Q: The target is an isochorismatase-like domain-containing protein from Cafeteria roenbergensis, and the binder is a 92-residue minibinder.

Target: MASRPASKLISKAPGVVFLACDMQTRFVPLIFEMESVVRSAVTLCDTAQILGHPIIFTEQYPKAFKHTVDELKGFTTAGGGTAPVFEKSQFSMITDDVRREMDGALAAGDGSAPHAVLFGIEAHVCVQQTALQLLEDGFVVHLVADAVSSQRAADRAAALQLLASQGALVTTTESVMLGLVGGAGHKQFKDVSKRLIQHNAACYTEAGGAHWAKLESDGVTERR

Starting design: MQDEYARLGRRLIRDARRNDLPVDEVIDRGLELAEDYLEDALENNPNFTEDDFRKRLKFVRDALDDLREDGSSAEDVIMFLRYFFDEGLFRL

Predicted starting complex, target first:
């Protein structure tokens, strides 16, 4: 019997895992638009907690690159939260430890492909390799464009284009949040909607969301 | 240029391991090589700006300073240098 085709609607996912890649203090000064990326990552992690979805963090060699940024630390076990943090030396997040964690968290299924909400850095290295591996493993991959970046804007742009061509769903924080609830009838719609209003207020100030839109319309993300 | 510094980085790593170099020497030689690499990139790579140079130089200096202050082993420093020179994470 052929397996059921994967639904690309995240509201119909049999399981969703949030994957936060290498958002570490040492990298912050190097990453294009990292402040906005961190803001979106916080919103994604808040949404995962509201809806009860697992979050997994990775850190690349934290002895040299330090640990997950303070804004996200509270979600992690090290900061008193519940999300595990796995150290890695490979670029892809998908180590044996992370795979075991995902398998445990996504054990329930109906034969449909699980979904991953993927964000972090660098878009063209660790994020890209993670996304490609997840796609190979049959995941529906939601690549959150306003929550991924690289040192150079051009590398971020190339990664997003490549991953879209390979079947990743290039999306945004708002689209993931609203996609998860599926509509105003969801029991947690009010909580998610309230968080989205807070996110948009922070992102659509002169320093926030209008900045991303202006950079993209001016082609800056492709030149940097 | 990148190939040359990757090769020099691998040689430094090999020398550090073969001769059991003190951690401070590995740090000092690694920093010198990284500074040379970044200076060469600033001079010869038209896409590498002065802002790129300043950010990358601060990154490598701060990372090596932290490794020294933390009492890290020579092998810890070698691992950082592999990321910087050999494995291409910071390609220019």
């Amino acid at each position: 019997m052929a397996s059921r085709p994967a639904s690309k609607l995240i509201s119909k996912a049999p399981g969703v895992v949030f994957l936060a890649c290498d958002m570490q203090t040492r990298f912050v000064p190097l990453i294009f638009e990292m402040e906005s990326v961190v803001r979106s990552a916080v919103t994604l992690c808040d949404t995962a907690q509201i809806l009860g979805h697992p979050i997994i963090f990775t850190e690349q060699y934290p002895k040299a690159f330090k640990h997950t940024v303070d804004e996200l630390k509270g979600f992690t076990t090290a900061g008193g939260g519940t999300a595990p943090v796995f150290e890695k030396s490979q670029f892809s997040m998908i180590t044996d430890d992370v795979r075991r964690e995902m398998d445990g968290a996504l054990a329930a299924g109906d034969g449909s492909a699980p979904h991953a909400v993927l964000f972090g850095i660098e878009a063209h290295v660790c994020v890209q390799q993670t996304a490609l591996q997840l796609l190979e493993d049959g995941f529906v991959v939601h690549l959150v464009a306003d929550a991924v970046s690289s040192q150079r804007a051009a590398d971020r742009a190339a990664a997003l284009q490549l991953l879209a061509s390979q079947g990743a769903l290039v999306t945004t924080t708002e689209s993931v949040m609203l996609g998860l609830v599926g509509g105003a009838g969801h029991k947690q719609f009010k909580d998610v909607s309230k968080r989205l209003i807070q996110h948009n207020a922070a992102c659509y100030t002169e320093a926030g969301g209008a900045h991303w839109a202006k950079l993209e319309s001016d082609g800056v993300t492709e030149r940097r | 240029m990148q190939d040359e510094y990757a090769r020099l980085g691998r040689r430094l790593i090999r020398d550090a391991r073969r001769n059991d170099l003190p951690v401070d020497e590995v740090i000092d030689r690694g920093l010198e090589l990284a500074e040379d690499y970044l200076e060469d990139a600033l001079e010869n790579n038209p896409n590498f700006t002065e802002d790129d140079f300043r950010k990358r130089l601060k990154f490598v200096r701060d990372a090596l300073d932290d490794l020294r202050e933390d009492g890290s082993s020579a092998e810890d420093v070698i691992m950082f240098l592999r990321y910087f020179f050999d494995e291409g994470l910071f390609r220019l």

How does the starting design sit?

A: The structures, like every gain, loss or neutral effect described here, are computed estimates rather than measurements. The binder leans mainly on its third and fourth helices. Its F59, F80, Y83 and loop residue F90 surround target F65, while its D52, D66 and D76 form salt bridges with basic target residues.

Q: What does A63V do in the binder's third helix?

A: Predicted affinity rises, making this design the current lead. Alanine only grazes target R26 and A64, whereas valine rests against both, probably filling spare room.

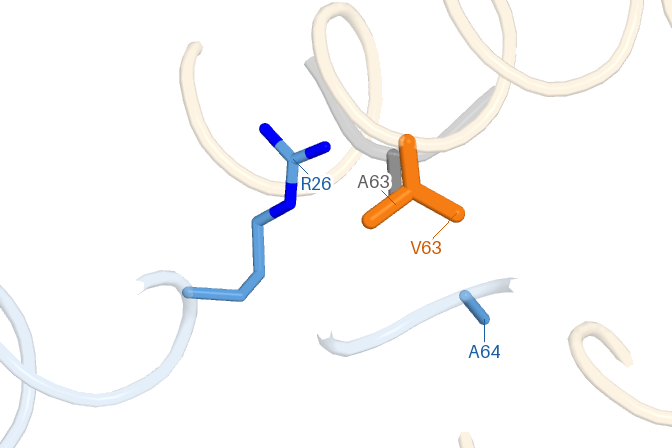
A63V beside target R26 and A64, with the old side chain gray, the new one orange and target residues blue. Here and below, any dashes link polar atoms that lie close in one sampled model; the discussion ignores those that don't recur across predictions.

Q: What about adding F59Y, F80K and E87Q?

A: Predicted affinity falls sharply, and no reliable binding arrangement emerges. In the current lead, both phenylalanines lie against target F65, while binder E87 just brushes target F91. Adding polarity to that hydrophobic cluster is a plausible cause, though no mutation is isolated.

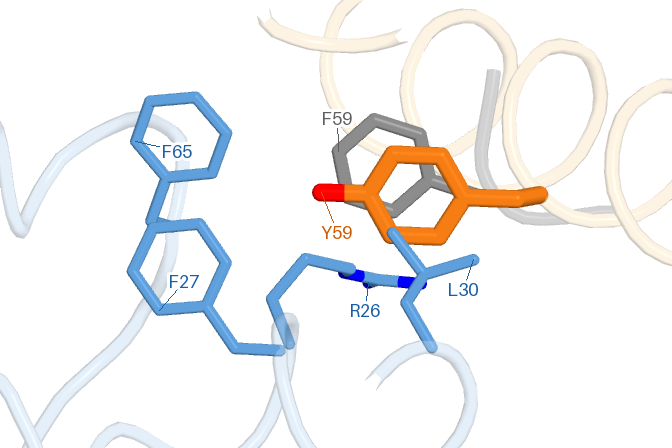
F59Y with target R26, F27, L30 and F65.

Q: And L89M, in the binder's terminal loop?

A: Predicted affinity is about the same, so the current lead stays. Leucine contacts target V125 and makes a backbone hydrogen bond to target Q151. Methionine instead meets target F27, which binder F90 relinquishes, suggesting an even trade.

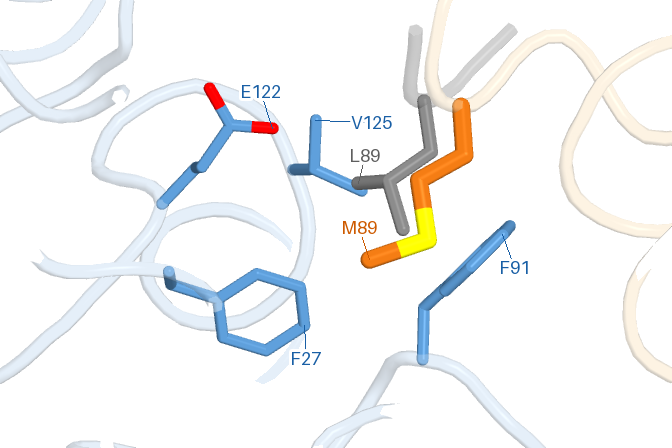
L89M with target F27, F91, E122 and V125.

Q: Does E69D in the third helix matter?

A: It leaves predicted affinity essentially unchanged and is not kept. The charge is preserved, and neither side chain has a lasting target contact.

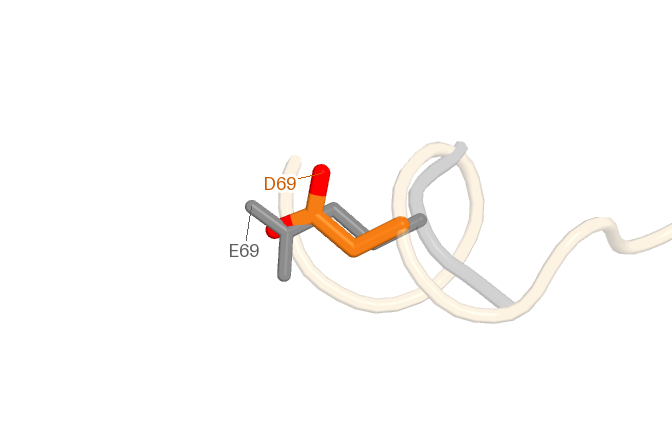
E69D, with no target residue close enough to draw.

Q: How does a design with D62E, D66N, Y83E and F90M fare?

A: Its predicted affinity is much lower. Binder E62 gains a salt bridge to target R26, but neutral N66 gives up those to target R26 and K66. Binder E83 keeps a hydrogen bond to target Q60 while losing target Y61 and S89, and binder M90 disengages. Lost aromatic packing and charge pairing probably outweigh the gain.

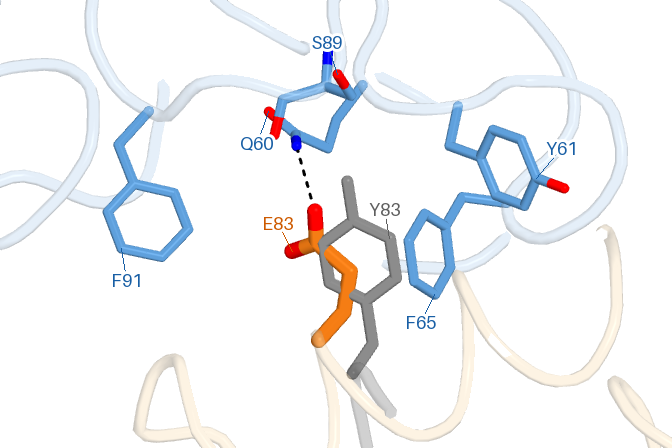
Y83E with target Q60, Y61, F65, S89 and F91.

Q: Suppose D62E comes with D70V, F80L and L92Q?

A: Predicted affinity again falls steeply. Binder V70 loses the salt bridge to target K66, and the smaller L80 reaches target F65 but no longer A64. New contacts, including binder E62 with target R26 and binder Q92 with target R152, apparently cannot compensate.

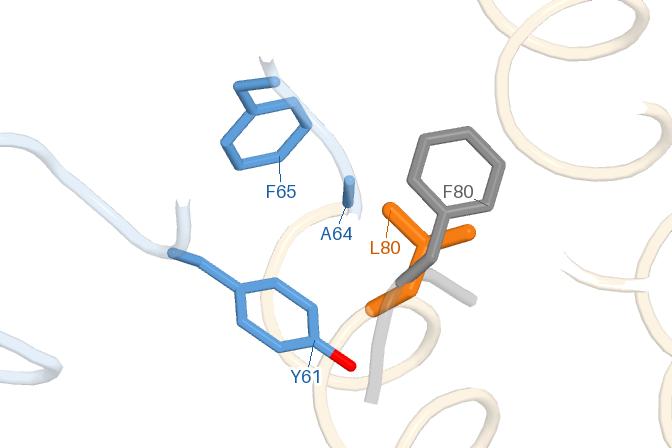
F80L with target Y61, A64 and F65.

Q: What happens with F80R alone?

A: Predicted affinity is far lower, with no dependable placement of the binder. This isolates the fourth-helix phenylalanine that covers target A64 and F65. That nonpolar patch probably offers too little to repay stripping water from a charged arginine.

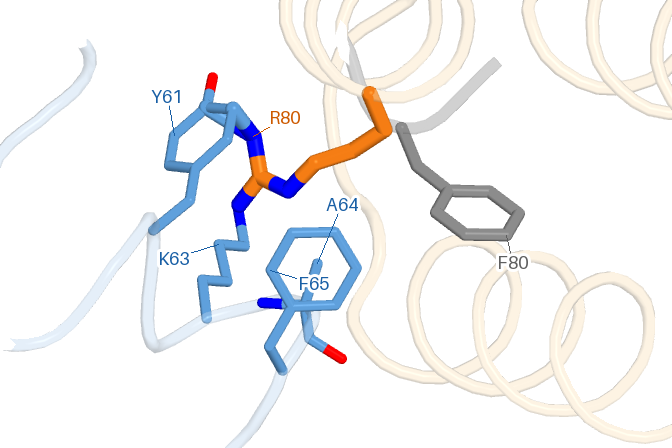
F80R with target Y61, K63, A64 and F65.

Q: What about N19R, N47D, D76Q and L89M together?

A: Predicted affinity is higher, and all four join A63V in the current lead. Binder Q76 keeps the backbone hydrogen bond to target Y61 but loses the salt bridge to target K63, which now hydrogen-bonds with binder S72. Binder M89 nestles against target F27 and F91, retaining the backbone bond to target Q151. Binder R19 and D47 make no stable target contacts. Since L89M alone is neutral, the gain seems to need at least one of its companions.

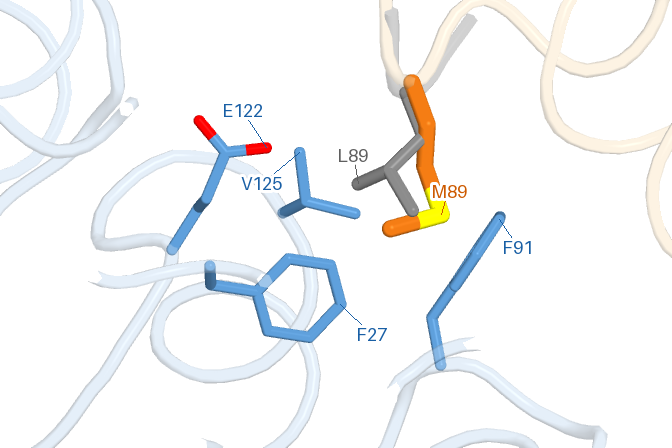
L89M with target F27, F91, E122 and V125.

Q: From there, what do D70S, M79V and F90H do?

A: They lower predicted affinity greatly. Binder H90 loses phenylalanine's hold on target L30 and F65, and neighbouring M89 loses its packing too, suggesting an unsettled loop. Binder S70 meets target K63 with a hydrogen bond in place of a salt bridge, while binder V79 still touches target Y61.

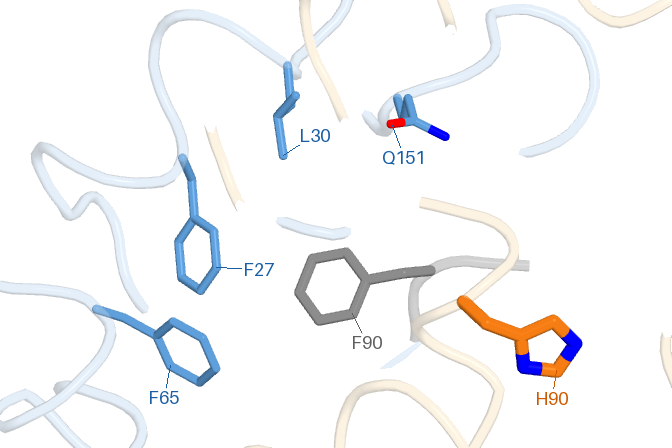
F90H with target F27, L30, F65 and Q151.

Q: And S73T, in the loop between the third and fourth helices?

A: Predicted affinity holds about level, and serine stays. Neither residue engages the target consistently, so the extra methyl group likely has little to act on.

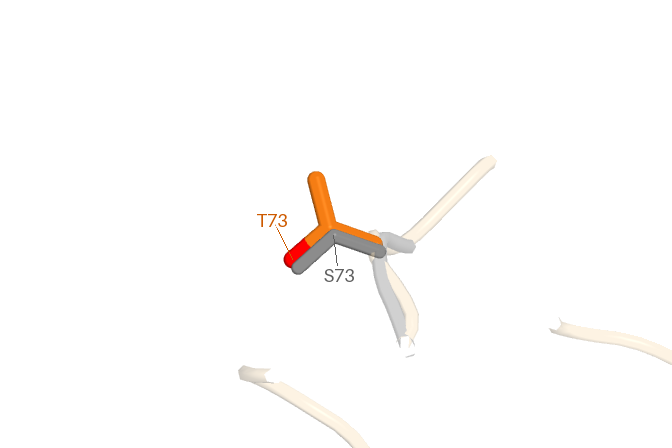
S73T, with no target residue near enough to show.

Q: How about K55R, F59D and F80L?

A: There is a large fall in predicted affinity, and the binding arrangement becomes uncertain. Binder F59 normally lies across target R26, L30 and F65, a largely hydrophobic seat that should suit aspartate poorly. Shrinking binder F80 may add to the damage, whereas binder K55 only skims target P29 and L30.

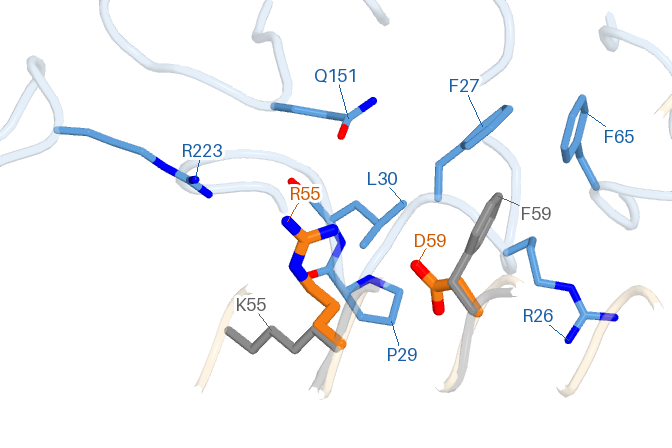
F59D and K55R, laid onto the earlier design's pose, with target R26, F27, P29, L30, F65, Q151 and R223.

Q: What comes of D62Q, V63Y and Y83F?

A: This design has much lower predicted affinity and no trustworthy pose. Tyrosine may be too bulky for valine's space beside target R26 and A64. Y83F removes the hydroxyl available to bond with target Q60 and the S89 backbone, and D62Q removes a charge near target R26. Their shares cannot be separated.

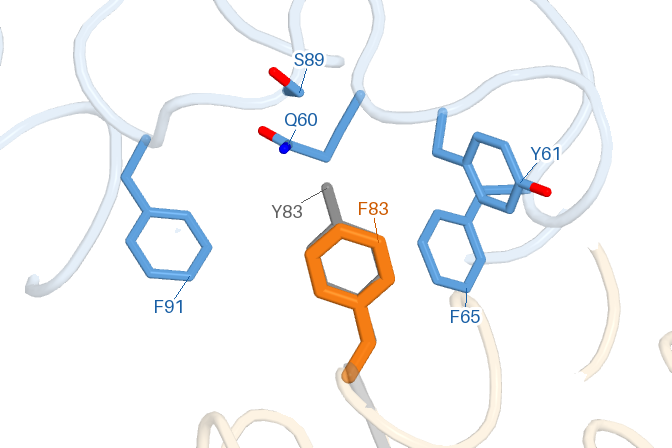
Y83F, laid onto the earlier design's pose, with target Q60, Y61, F65, S89 and F91.

Q: And F59W, L67Q, F80Y and Y83D?

A: Predicted affinity falls a long way, and the binder cannot be placed with confidence. The rings around target F65 are enlarged, made more polar or removed, and the leucine against target K63 becomes polar. The hydrophobic fit is probably disrupted.

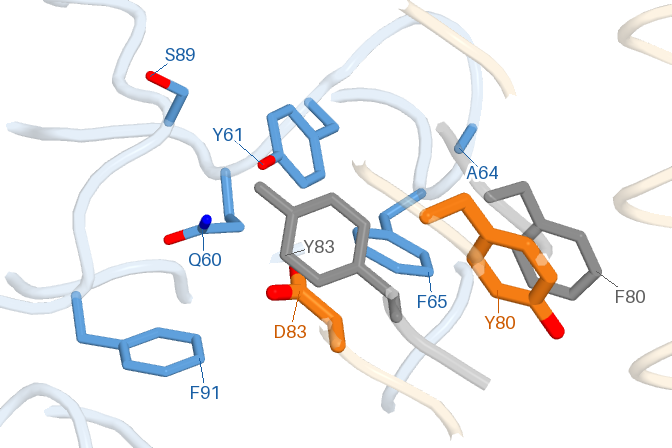
Y83D and F80Y with target Q60, Y61, A64, F65, S89 and F91.

Q: What if L67Q comes with D70W and R91Y?

A: Predicted affinity ends up far lower. Binder Q67 hydrogen-bonds to the backbone of target K63, and binder W70 leans on that lysine without the former salt bridge. Binder Y91 loses arginine's salt bridge to target D155 and its backbone bond to target R152. Packing by binder M89 and F90 also thins, so losses in both regions likely contribute.

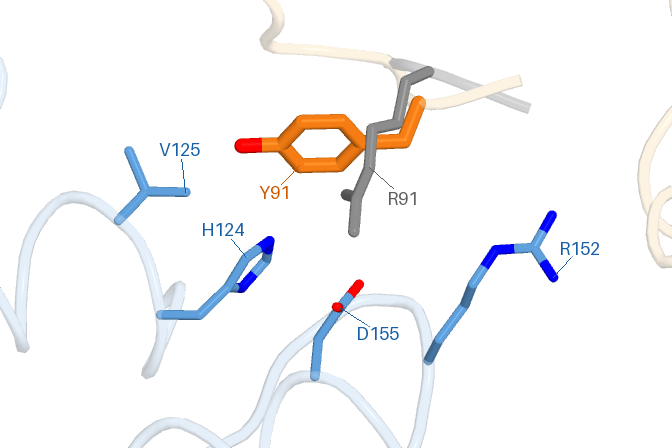
R91Y with target H124, V125, R152 and D155.

Q: How do K55Y, D66Y, Y83F and M89V turn out?

A: They bring a steep fall in predicted affinity, leaving no reliable pose to inspect. D66Y removes the charge that pairs with target R26 and K66, and Y83F again deletes the hydroxyl. Valine may lack methionine's reach toward target F27 and F91, while binder K55 has little contact to lose.

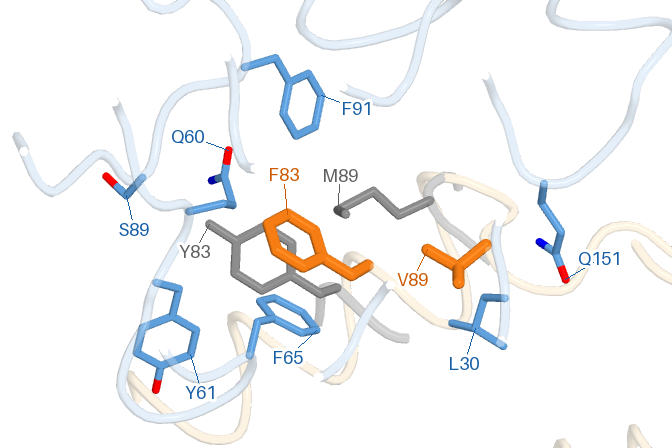
Y83F and M89V with target L30, Q60, Y61, F65, S89, F91 and Q151.

Q: What about D52Y, Y83I and F90L?

A: Predicted affinity is lower, so the current lead stands. Binder Y52 gains packing and a hydrogen bond with target Q151. However, binder I83 keeps only target Y61 and F65, without tyrosine's hydrogen bonds, and binder L90 loses target L30. The smaller side chains seem to replace the rings only partly.

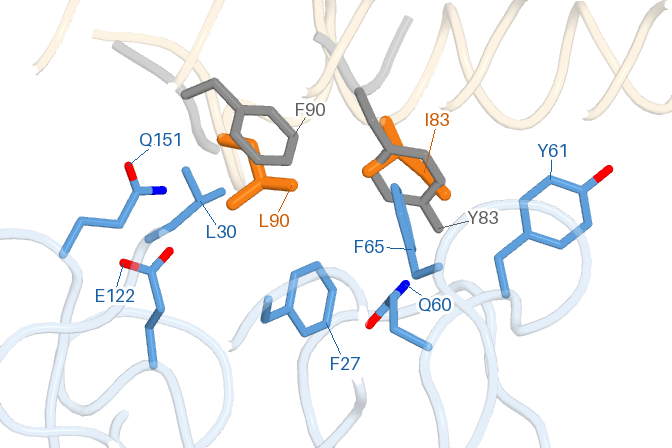
Y83I and F90L with target F27, L30, Q60, Y61, F65, E122 and Q151.

Q: And L21M, R56Y and D86V?

A: Predicted affinity rises, and this design becomes the current lead. In the third helix, Y56 keeps a hydrogen bond to target Q151, adds packing against target L30 and Q151, and removes a positive charge near target R152. Binder F90 also reaches target Q151, though binder M89 leaves target F27. Binder M21 and V86 make no persistent target contacts, so R56Y is the likeliest contributor, but it is not isolated.

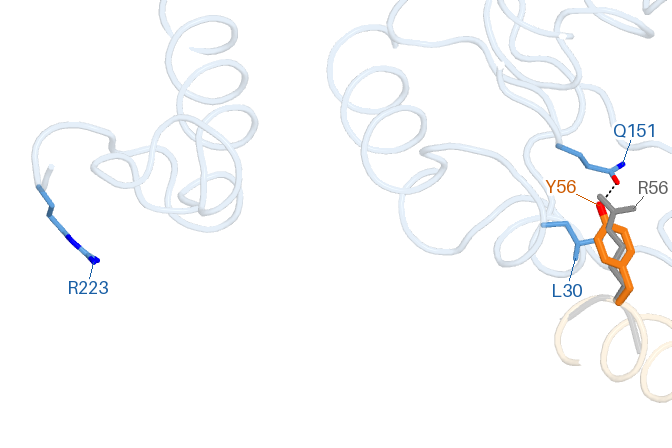
R56Y with target L30, Q151 and R223.

Q: Which design is best overall?

A: The one carrying N19R, L21M, N47D, R56Y, A63V, D76Q, D86V and L89M. Its predicted affinity is far higher than the starting design's, and its interface is confidently modelled.

Final design: MQDEYARLGRRLIRDARRRDMPVDEVIDRGLELAEDYLEDALENNPDFTEDDFRKYLKFVRDVLDDLREDGSSAEQVIMFLRYFFVEGMFRL

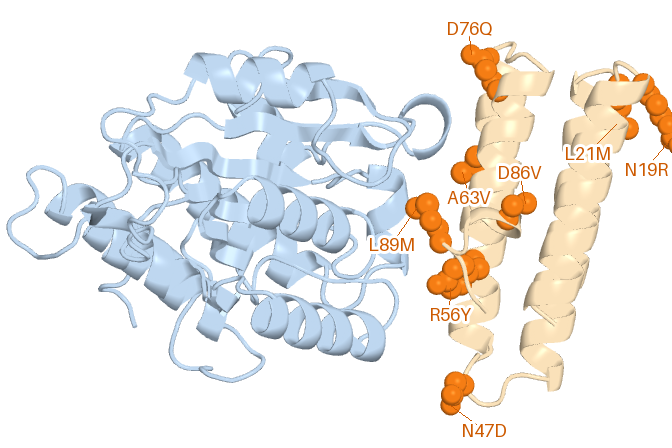
The final complex, with the target pale blue, the binder pale orange and side chains that differ from the start as orange spheres.

Q: What does this target want from a binder?

A: The predictions favor a hydrophobic centre over target L30, A64 and F65, supplied by binder F59, F80 and F90, with a compact valine at 63. Tyrosine suits binder positions where packing and hydrogen bonding combine: 83 at target Q60 and S89, and probably 56 at target Q151.

Around that centre they favor complementary charges: binder D62, D66 and D70 facing the basic patch of target R26, K63 and K66, and binder R91 facing target D155.

The clearest thing to avoid is arginine at binder position 80. Designs that shrink the central rings, make them polar or strip the surrounding charges at 66, 70 or 91 also have lower predicted affinity, though that evidence comes from combined mutations.